# Antibody substitutions against a COP9 signalosome subunit 3 helical repeat protein

The antibody covers a surface of neighboring helices and loops, with an acidic stretch, a hydrophobic patch and a polar helix face. It belongs to the target, a COP9 signalosome complex subunit 3 N-terminal helical repeats domain-containing protein. All structures and effects here are predicted, with no input from binding measurements.

Target sequence: MFAVISVCKRLKDQVMQLQLPIQGVAPLRTAVRKLQSSSEHLTSLHSDFLLLCLLSKCYKTGLSILEEDIYEVDQPKELFLYCYYGGMINIGLKRFRKALEFLHNVVTAPMTNLNAIAIEAYKKYILVSLIHNGQRIF

Starting Fv: VH: QVQLVQSGSELKKPGASVRISCKASGYSSRVYYMNWVRQAPGQGLEWMGWIFPFFGNPTYAQAFTGRFVFSLDTSVNTAYLQINSLEAGDTAVYYCARTTFSSQSTFRYWGQGTLVTVSS VL: QSALTQPPSASGSPGQSVTISCTGTSSDVGFGFYASWYQQHPGSAPKLIIYEDKKRYSGVPDRFSGSKSGNTASLTVSGLQAEDEADYYCSSLAIDLSLVFGGGTKLTVL

Predicted complex (target, then binder):
Amino acid sequence: MFAVISVCKRLKDQVMQLQLPIQGVAPLRTAVRKLQSSSEHLTSLHSDFLLLCLLSKCYKTGLSILEEDIYEVDQPKELFLYCYYGGMINIGLKRFRKALEFLHNVVTAPMTNLNAIAIEAYKKYILVSLIHNGQRIF
Amino acid sequence: QVQLVQSGSELKKPGASVRISCKASGYSSRVYYMNWVRQAPGQGLEWMGWIFPFFGNPTYAQAFTGRFVFSLDTSVNTAYLQINSLEAGDTAVYYCARTTFSSQSTFRYWGQGTLVTVSS
Amino acid sequence: QSALTQPPSASGSPGQSVTISCTGTSSDVGFGFYASWYQQHPGSAPKLIIYEDKKRYSGVPDRFSGSKSGNTASLTVSGLQAEDEADYYCSSLAIDLSLVFGGGTKLTVL
């Protein structure tokens, strides 16, 4: 377990350093699915996988993990990043209603040590709200 | 299946406090929102706010900032609503209701309700 | 004073159809967010019947249907039966992150 996590984090760092995040998407998706105790378990690799999906614009690949309910999370930071990257992926798919739901989870959480993430999530939440409302007939 | 069991009815005098419990069974997960909903006699449903057991921080609807306190005891999967300085207008049935992390506006599970009567 | 407006009552005879509306009173409610519907019999807690505008909750008969257009959600009960006599509430997430219930509709089966 530790060896798989360590290898996957090194792979993620390497593909980002080479500016080829797409090459990390498939291996990390496989690792996430093998490390999950269930489809509702948020592993320590979920945020890394979603980040690579976002940077590679592989939004649909990331979406399949984002459609699961979450019942088990080890660290609060993992849930924050999952929601933040999930919101951004949904923005990329122009699914603004879902993006608002993901970002809402970030802006309502009392995370003092993650204030920068919460601030960015709030800014994006406001922008997405304006975009979504501007798409209506009004 | 999740079941929410609330504490029994309460009869209180103005100025007193009351504490309503809502115990969840079936899961020990903390990744959901526990909501409180008020229904005054003959009236509609009114959202009071929620608490997120994973972080433990409450969010109150505007009308409920002050005398209403949400709290948790995660060791026994129980949420609490405390109402301080009770007024006659607090007479109502109070529900706990659970929404999921992925669907915050969908109240899938409801407690049976707790009637609080405030009279002198 | 709810941000979601429902008619206070509705009625129909057994076998008929009734539609209950739920309209946002401002652009901040009902737009861009899912609506859900709840049934409440006297003395009982509310029960979820429709979520995500039109999805029926598990165990809910298919004579209950939901739809949404603009800032108005609608619940339709077809083939009315006596046990459908209850209060019905809509709910949605407002843009300011608060949850809102409609004022409720008392459905009477004549």

Numbering is sequential along each chain. Each variant is made from, and compared with, the running best, initially the starting Fv.

## Heavy-chain F54→I, light-chain F31→I/F33→R

Heavy-chain F54 rests on target V73, P76 and L79, while light-chain F31 touches target R136 and F33 touches target L100. The combination is predicted to be neutral. I54 loses L79, I31 moves to N133, and R33 keeps L100 while hydrogen bonding to target S129. Gains and losses may cancel.

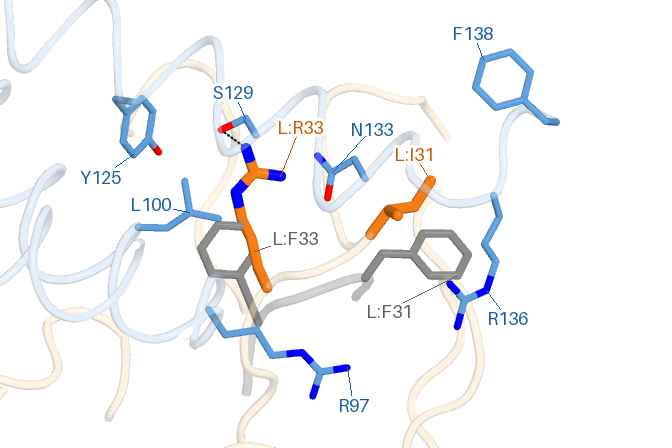
Light-chain F33→R/F31→I near target L100, S129, N133 and R136, with old side chains gray, new ones orange and target residues blue. The close-ups each come from a single predicted structure, whose polar contacts are dashed; the discussion ignores those that don't recur across predictions.

## Heavy-chain F54→I, light-chain Y34→H

F54 again gives up its ring over target V73, P76 and L79, and light-chain Y34 lies against target R97. The pair is expected to reduce affinity, and no reliable binding mode emerges. Since I54 appears in a neutral combination, suspicion falls on H34, though the earlier partners could have masked a cost.

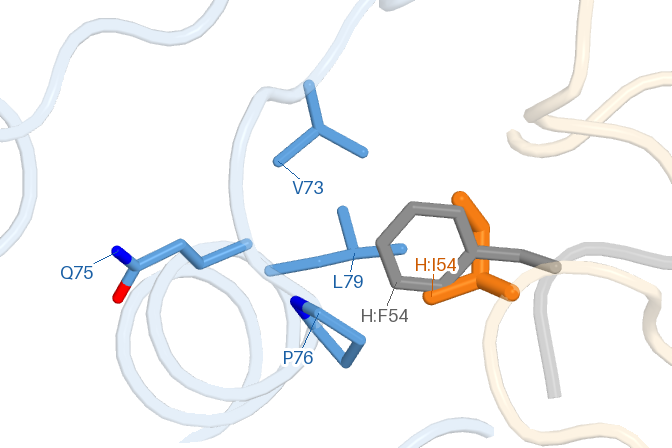
Heavy-chain F54→I beside target V73, P76 and L79.

## Heavy-chain F54→D/F55→H, light-chain F33→H

Heavy-chain F55 extends F54's hydrophobic contact across target P76, F80, A109, P110 and M111, and light-chain F33 meets target L100. The result is a large predicted loss, with the complex left uncertain. Charged or polar groups probably suit these greasy surfaces poorly.

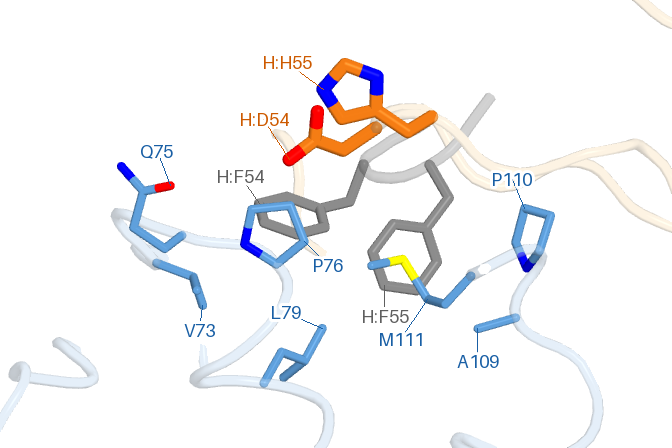
Heavy-chain F54→D/F55→H near target V73, P76, L79 and P110, with the variant overlaid on the earlier pose.

## Light-chain G32→L

G32 hydrogen bonds through its backbone to target R97 and H132. Leucine is computed to be unfavorable and gives no dependable pose. The loop may need glycine's small size or backbone freedom.

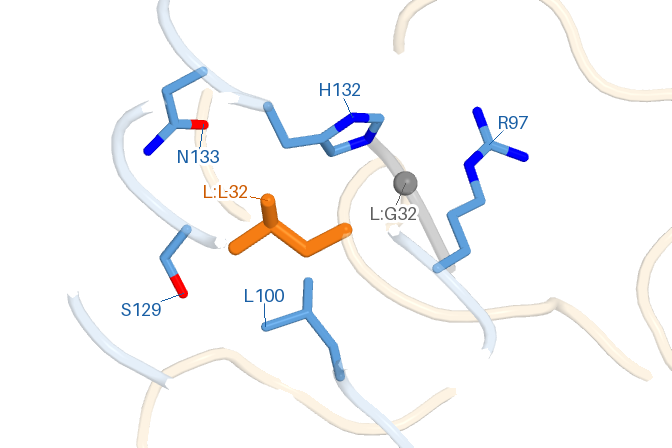
Light-chain G32→L near target R97 and H132.

## Heavy-chain F54→R/F101→E

F54 covers target V73, P76 and L79. F101 contacts target L79, C83 and N105, with a backbone hydrogen bond to N105. This variant is predicted to be strongly deleterious. Its placement is unresolved, but burying charges around L79 would plausibly be costly.

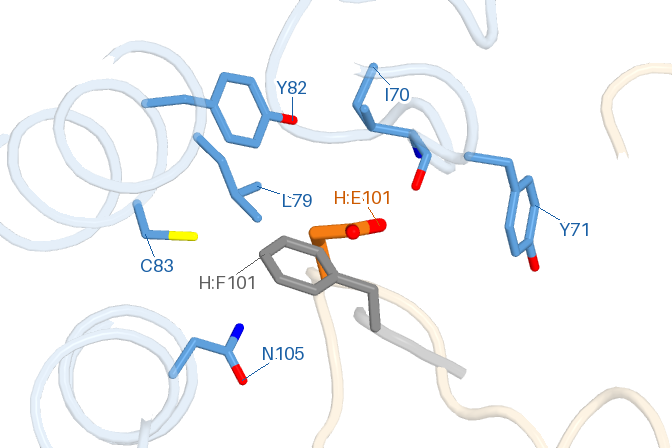
Heavy-chain F101→E near target L79, Y82, C83 and N105.

## Light-chain L97→M

L97 sits against target H104 and Y125, its backbone hydrogen bonded to H104. Methionine is predicted to be neutral. It keeps those contacts and reaches target V107 and T108, while heavy-chain F55 loses target M111. Another flexible hydrophobe apparently serves equally well.

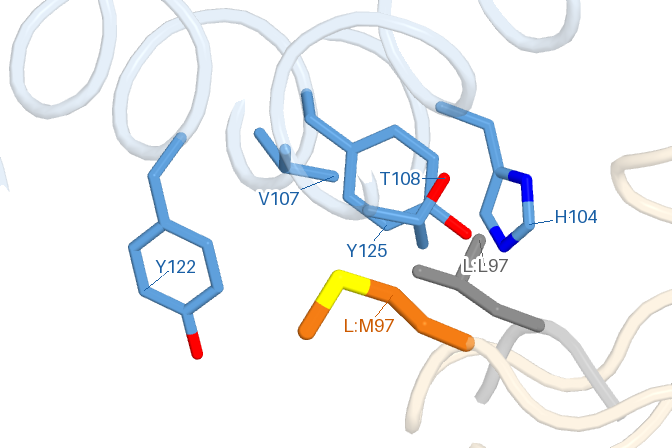
Light-chain L97→M among target H104, V107, T108 and Y125.

## Light-chain L97→E

The same leucine, against target H104 and Y125, now becomes an acid. A predicted loss follows, without a trustworthy pose. Given that methionine is tolerated, the likely problem is desolvating a carboxylate.

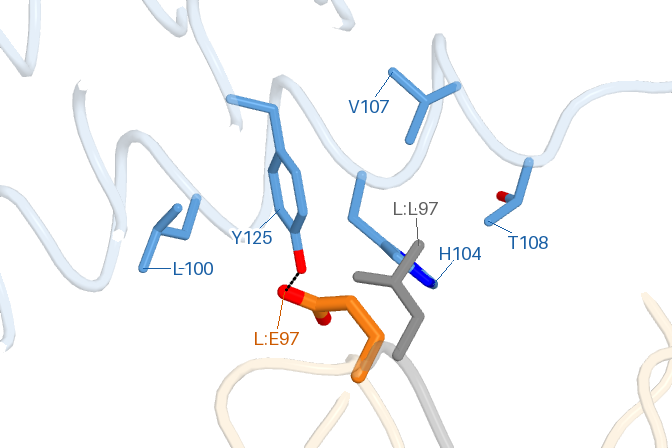
Light-chain L97→E near target L100, H104 and Y125.

## Heavy-chain F101→W, light-chain F33→L/L93→Y

Heavy-chain F101 fits against target L79, C83 and N105. Light-chain F33 contacts target L100, and L93 only grazes target H104. Together the substitutions are expected to reduce affinity sharply. Crowding by the larger rings is possible, but the uncertain structure cannot identify a culprit.

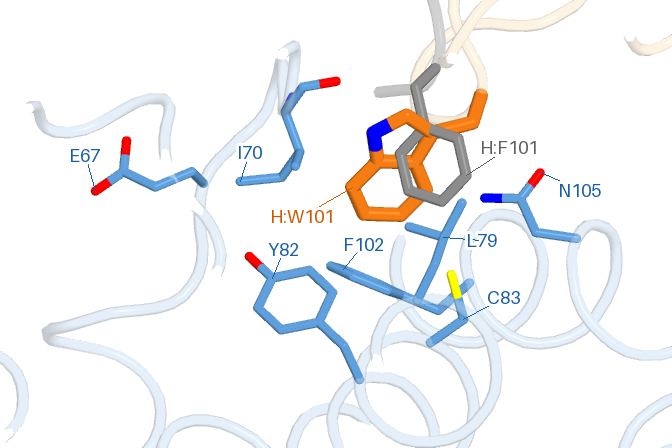
Heavy-chain F101→W near target L79, Y82, C83 and N105.

## Heavy-chain N57→W

N57 lies against target P110. Tryptophan is predicted to be deleterious, and the antibody has no well-defined placement. An indole may be too bulky beside this target loop.

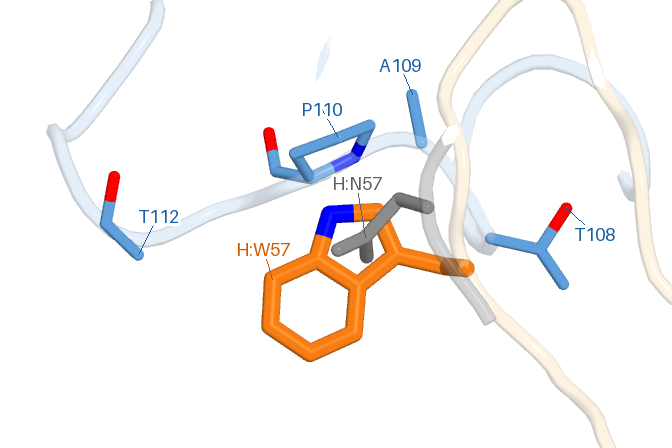
Heavy-chain N57→W beside target T108, A109 and P110.

## Heavy-chain V31→M/N57→I/T100→V

V31 touches target I70 and Y71, N57 touches target P110, and T100 touches target D69. The set is computed to be unfavorable, with no reliable pose to inspect. Removing polar groups near D69 and the P110 loop may contribute.

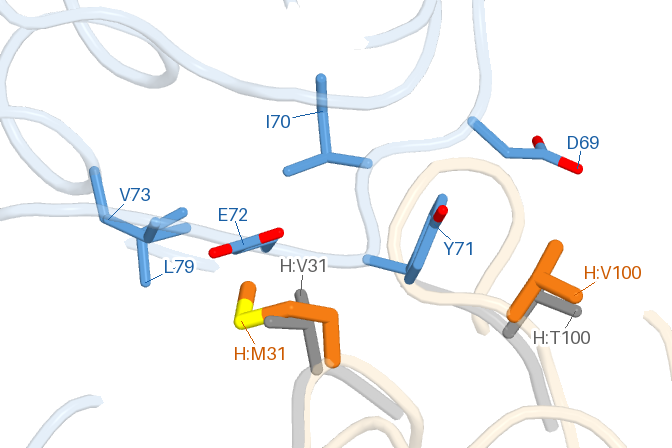
Heavy-chain V31→M/T100→V near target D69, I70 and Y71.

## Heavy-chain F101→L, light-chain L97→M

Heavy-chain F101 contacts target L79, C83 and N105, and light-chain L97 contacts target H104 and Y125. The pair is expected to enhance affinity and becomes the running best.

L101 keeps N105 and the backbone bond to it but leaves L79 and C83. M97 keeps its packing but loses the H104 bond, and heavy-chain N57 gains a hydrogen bond to the target T108 backbone. Because M97 alone is neutral, L101 probably drives the gain, at least in this pairing, perhaps by letting nearby loops settle.

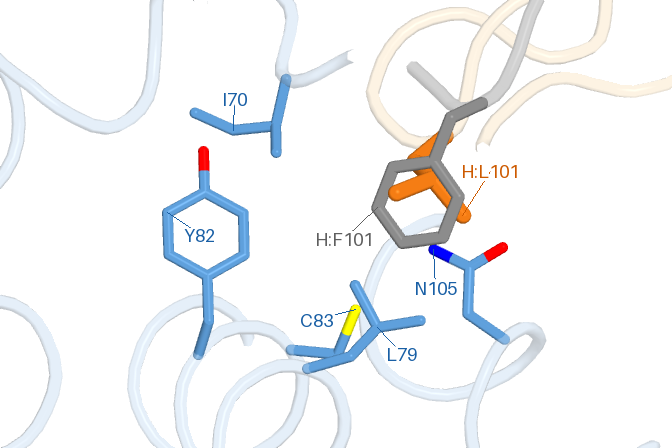
Heavy-chain F101→L near target L79, C83 and N105.

## Heavy-chain F54→Y/T100→K/S103→K

F54 covers target V73, P76 and L79. T100 now hydrogen bonds to target D69 and touches Y71, while S103 brushes target K98 and E101. The outcome is a predicted loss. Y54 keeps the ring contacts and both lysines form salt bridges with D69, so the contacts offer little explanation. Adjacent positive charges may compete for the same acid.

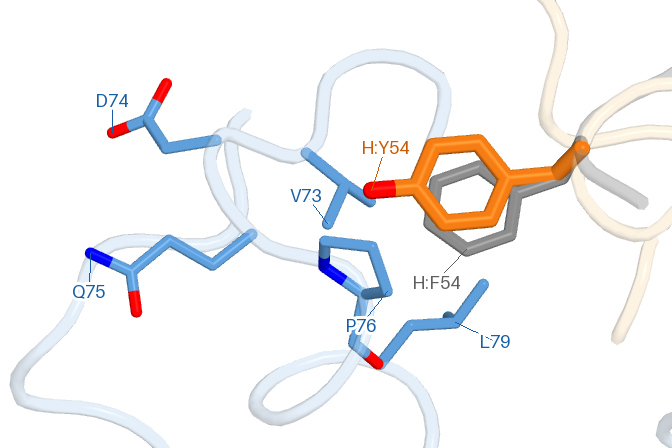
Heavy-chain F54→Y near target V73, Q75, P76 and L79.

## Heavy-chain F54→Y

Here only the ring over target V73, P76 and L79 changes. Tyrosine is predicted to be beneficial and joins the running best. It preserves the packing and adds a hydrogen bond to the V73 backbone, while heavy-chain R30 gains one to target E72. A hydroxyl seems to suit the patch's edge, which also implicates the lysines in the preceding variant.

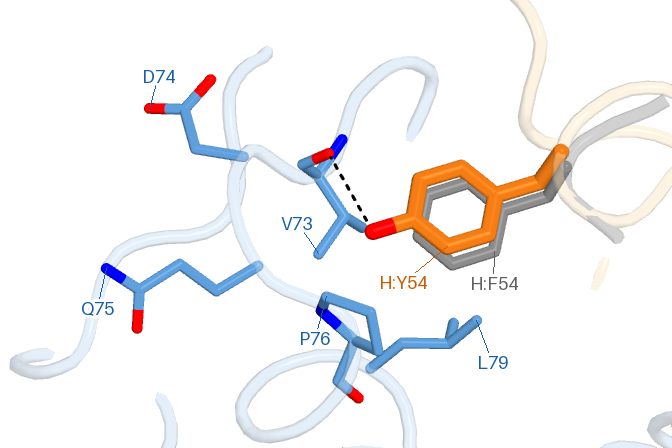
Heavy-chain F54→Y beside target V73, D74, P76 and L79.

## Heavy-chain Y33→Q/F55→Y/S102→G

Y33 hydrogen bonds to target N105, and F55 spans target P76, L79, F80, A109 and P110. S102 touches target F102 and bonds through its backbone to target K98. The variant is computed to be strongly unfavorable.

The antibody shifts. Q33 has no lasting contact, G102 loses F102, and Y55 trades P76 and L79 for N105 and T108. Heavy-chain S29 also lets go of target Y71. Y55's new hydrogen bonds to N105 apparently cannot offset these losses.

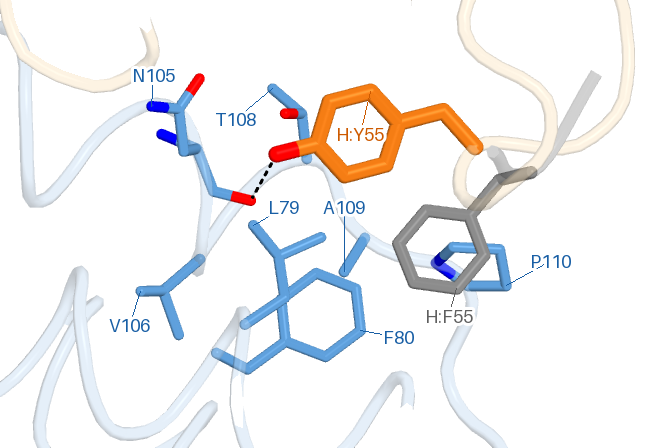
Heavy-chain F55→Y near target F80, N105, T108 and P110.

## Light-chain G32→L on the updated background

In the running best, G32 only skims target R97 and H132. Leucine is again expected to reduce affinity. It does contact H132, but heavy-chain Y54 loses target V73 and heavy-chain R30 loses its bond to target E72. Added bulk may disturb the fit across the interface.

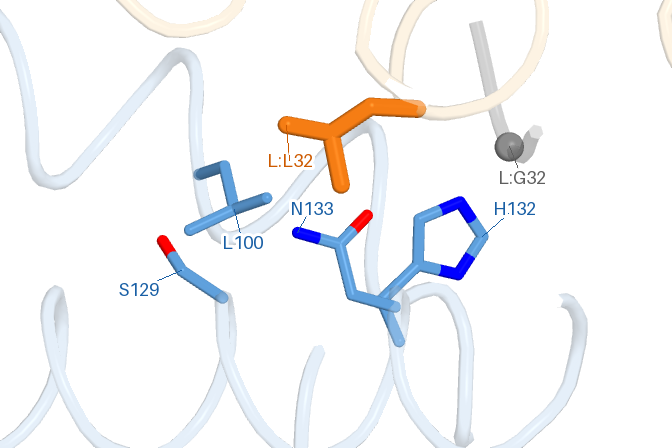
Light-chain G32→L near target H132 and N133, with the old binder overlaid on the new pose.

## Heavy-chain L101→D, light-chain S27→Q/F31→Q

Heavy-chain L101 now touches target L79, Y82, C83 and N105. Light-chain S27 has no stable contact, and F31 grazes target R97 and H132. A large predicted loss results, and the complex is poorly defined. As with glutamate earlier, an acid in this largely hydrophobic pocket is the likeliest cause, though neither is tested alone.

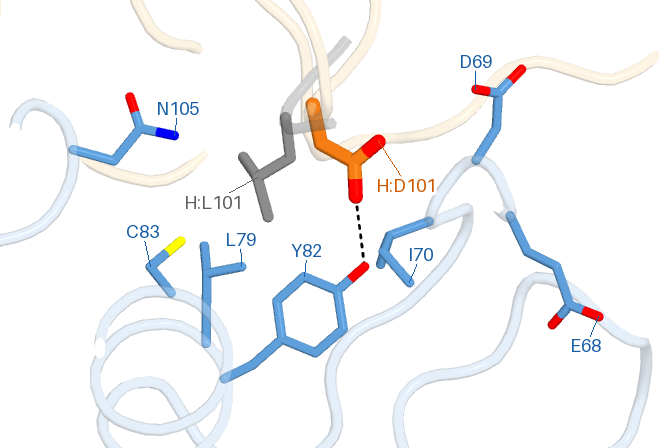
Heavy-chain L101→D near target L79, Y82, C83 and N105.

## Heavy-chain Q104→R, light-chain G30→S/F31→R

Heavy-chain Q104 hydrogen bonds to target E101, H104 and N105. Light-chain G30 makes no lasting contact, and F31 grazes target R97 and H132. This set is a predicted gain and is carried forward.

R104 retains hydrogen bonds to those same residues and lies along E101. Light-chain R31 and L93 gain backbone bonds to target H132 and R97, respectively, while S30 stays out of contact. Arginine may suit the acidic E101, but the credit cannot be divided.

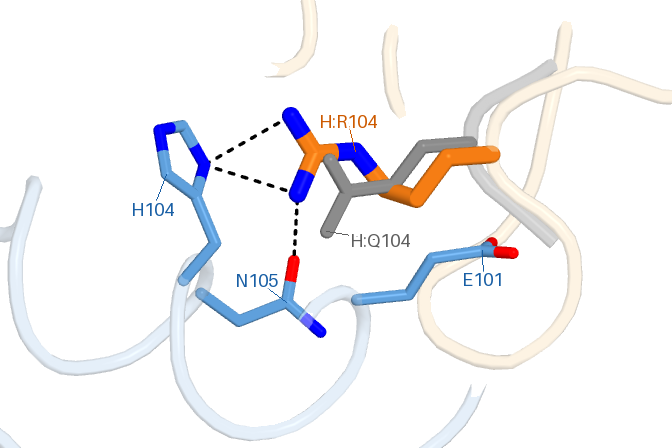
Heavy-chain Q104→R beside target E101, H104 and N105.

## What this target wants from a binder

The overall best carries heavy-chain F54→Y/F101→L/Q104→R and light-chain G30→S/F31→R/L97→M. It is predicted to bind far better than the start, with moderate confidence in the modelled interface.

Final Fv: VH: QVQLVQSGSELKKPGASVRISCKASGYSSRVYYMNWVRQAPGQGLEWMGWIFPYFGNPTYAQAFTGRFVFSLDTSVNTAYLQINSLEAGDTAVYYCARTTLSSRSTFRYWGQGTLVTVSS VL: QSALTQPPSASGSPGQSVTISCTGTSSDVSRGFYASWYQQHPGSAPKLIIYEDKKRYSGVPDRFSGSKSGNTASLTVSGLQAEDEADYYCSSLAIDMSLVFGGGTKLTVL

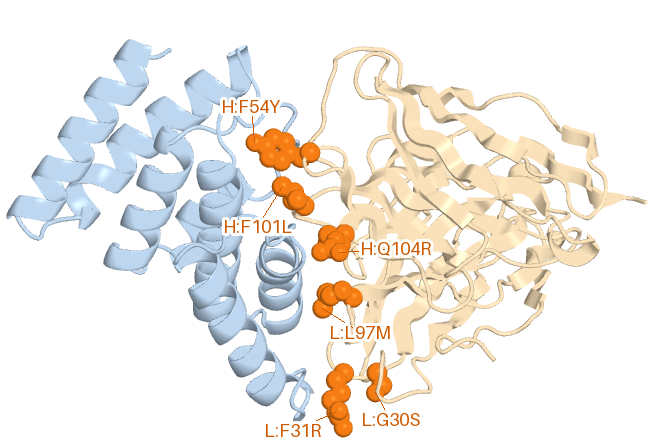
The final complex, with the target pale blue, the binder pale orange and substituted side chains as orange spheres.

The predictions favor aromatic heavy-chain F52, Y54 and F55 over the target patch of V73, P76, L79, F80 and P110. Y54's extra hydrogen bond is absent from the final model, so its packing is the steadier feature. Target N105 anchors a polar network with heavy-chain Y33, R104 and the backbone of 101, where a medium hydrophobe is preferred.

In the light chain, the predictions favor leucine or methionine at 97 against target H104, tyrosine at 34 against target R97, and glycine at 32. Charged residues pair up around the rim: heavy-chain R30 and R108 with target E72 and D69, and light-chain E52 and K55 with target K98 and E67.

They disfavor acid at light-chain 97 and bulk at light-chain 32 or heavy-chain 57. On evidence from combined substitutions only, they also argue against charge at heavy-chain 54 or 101 and against paired lysines around target D69.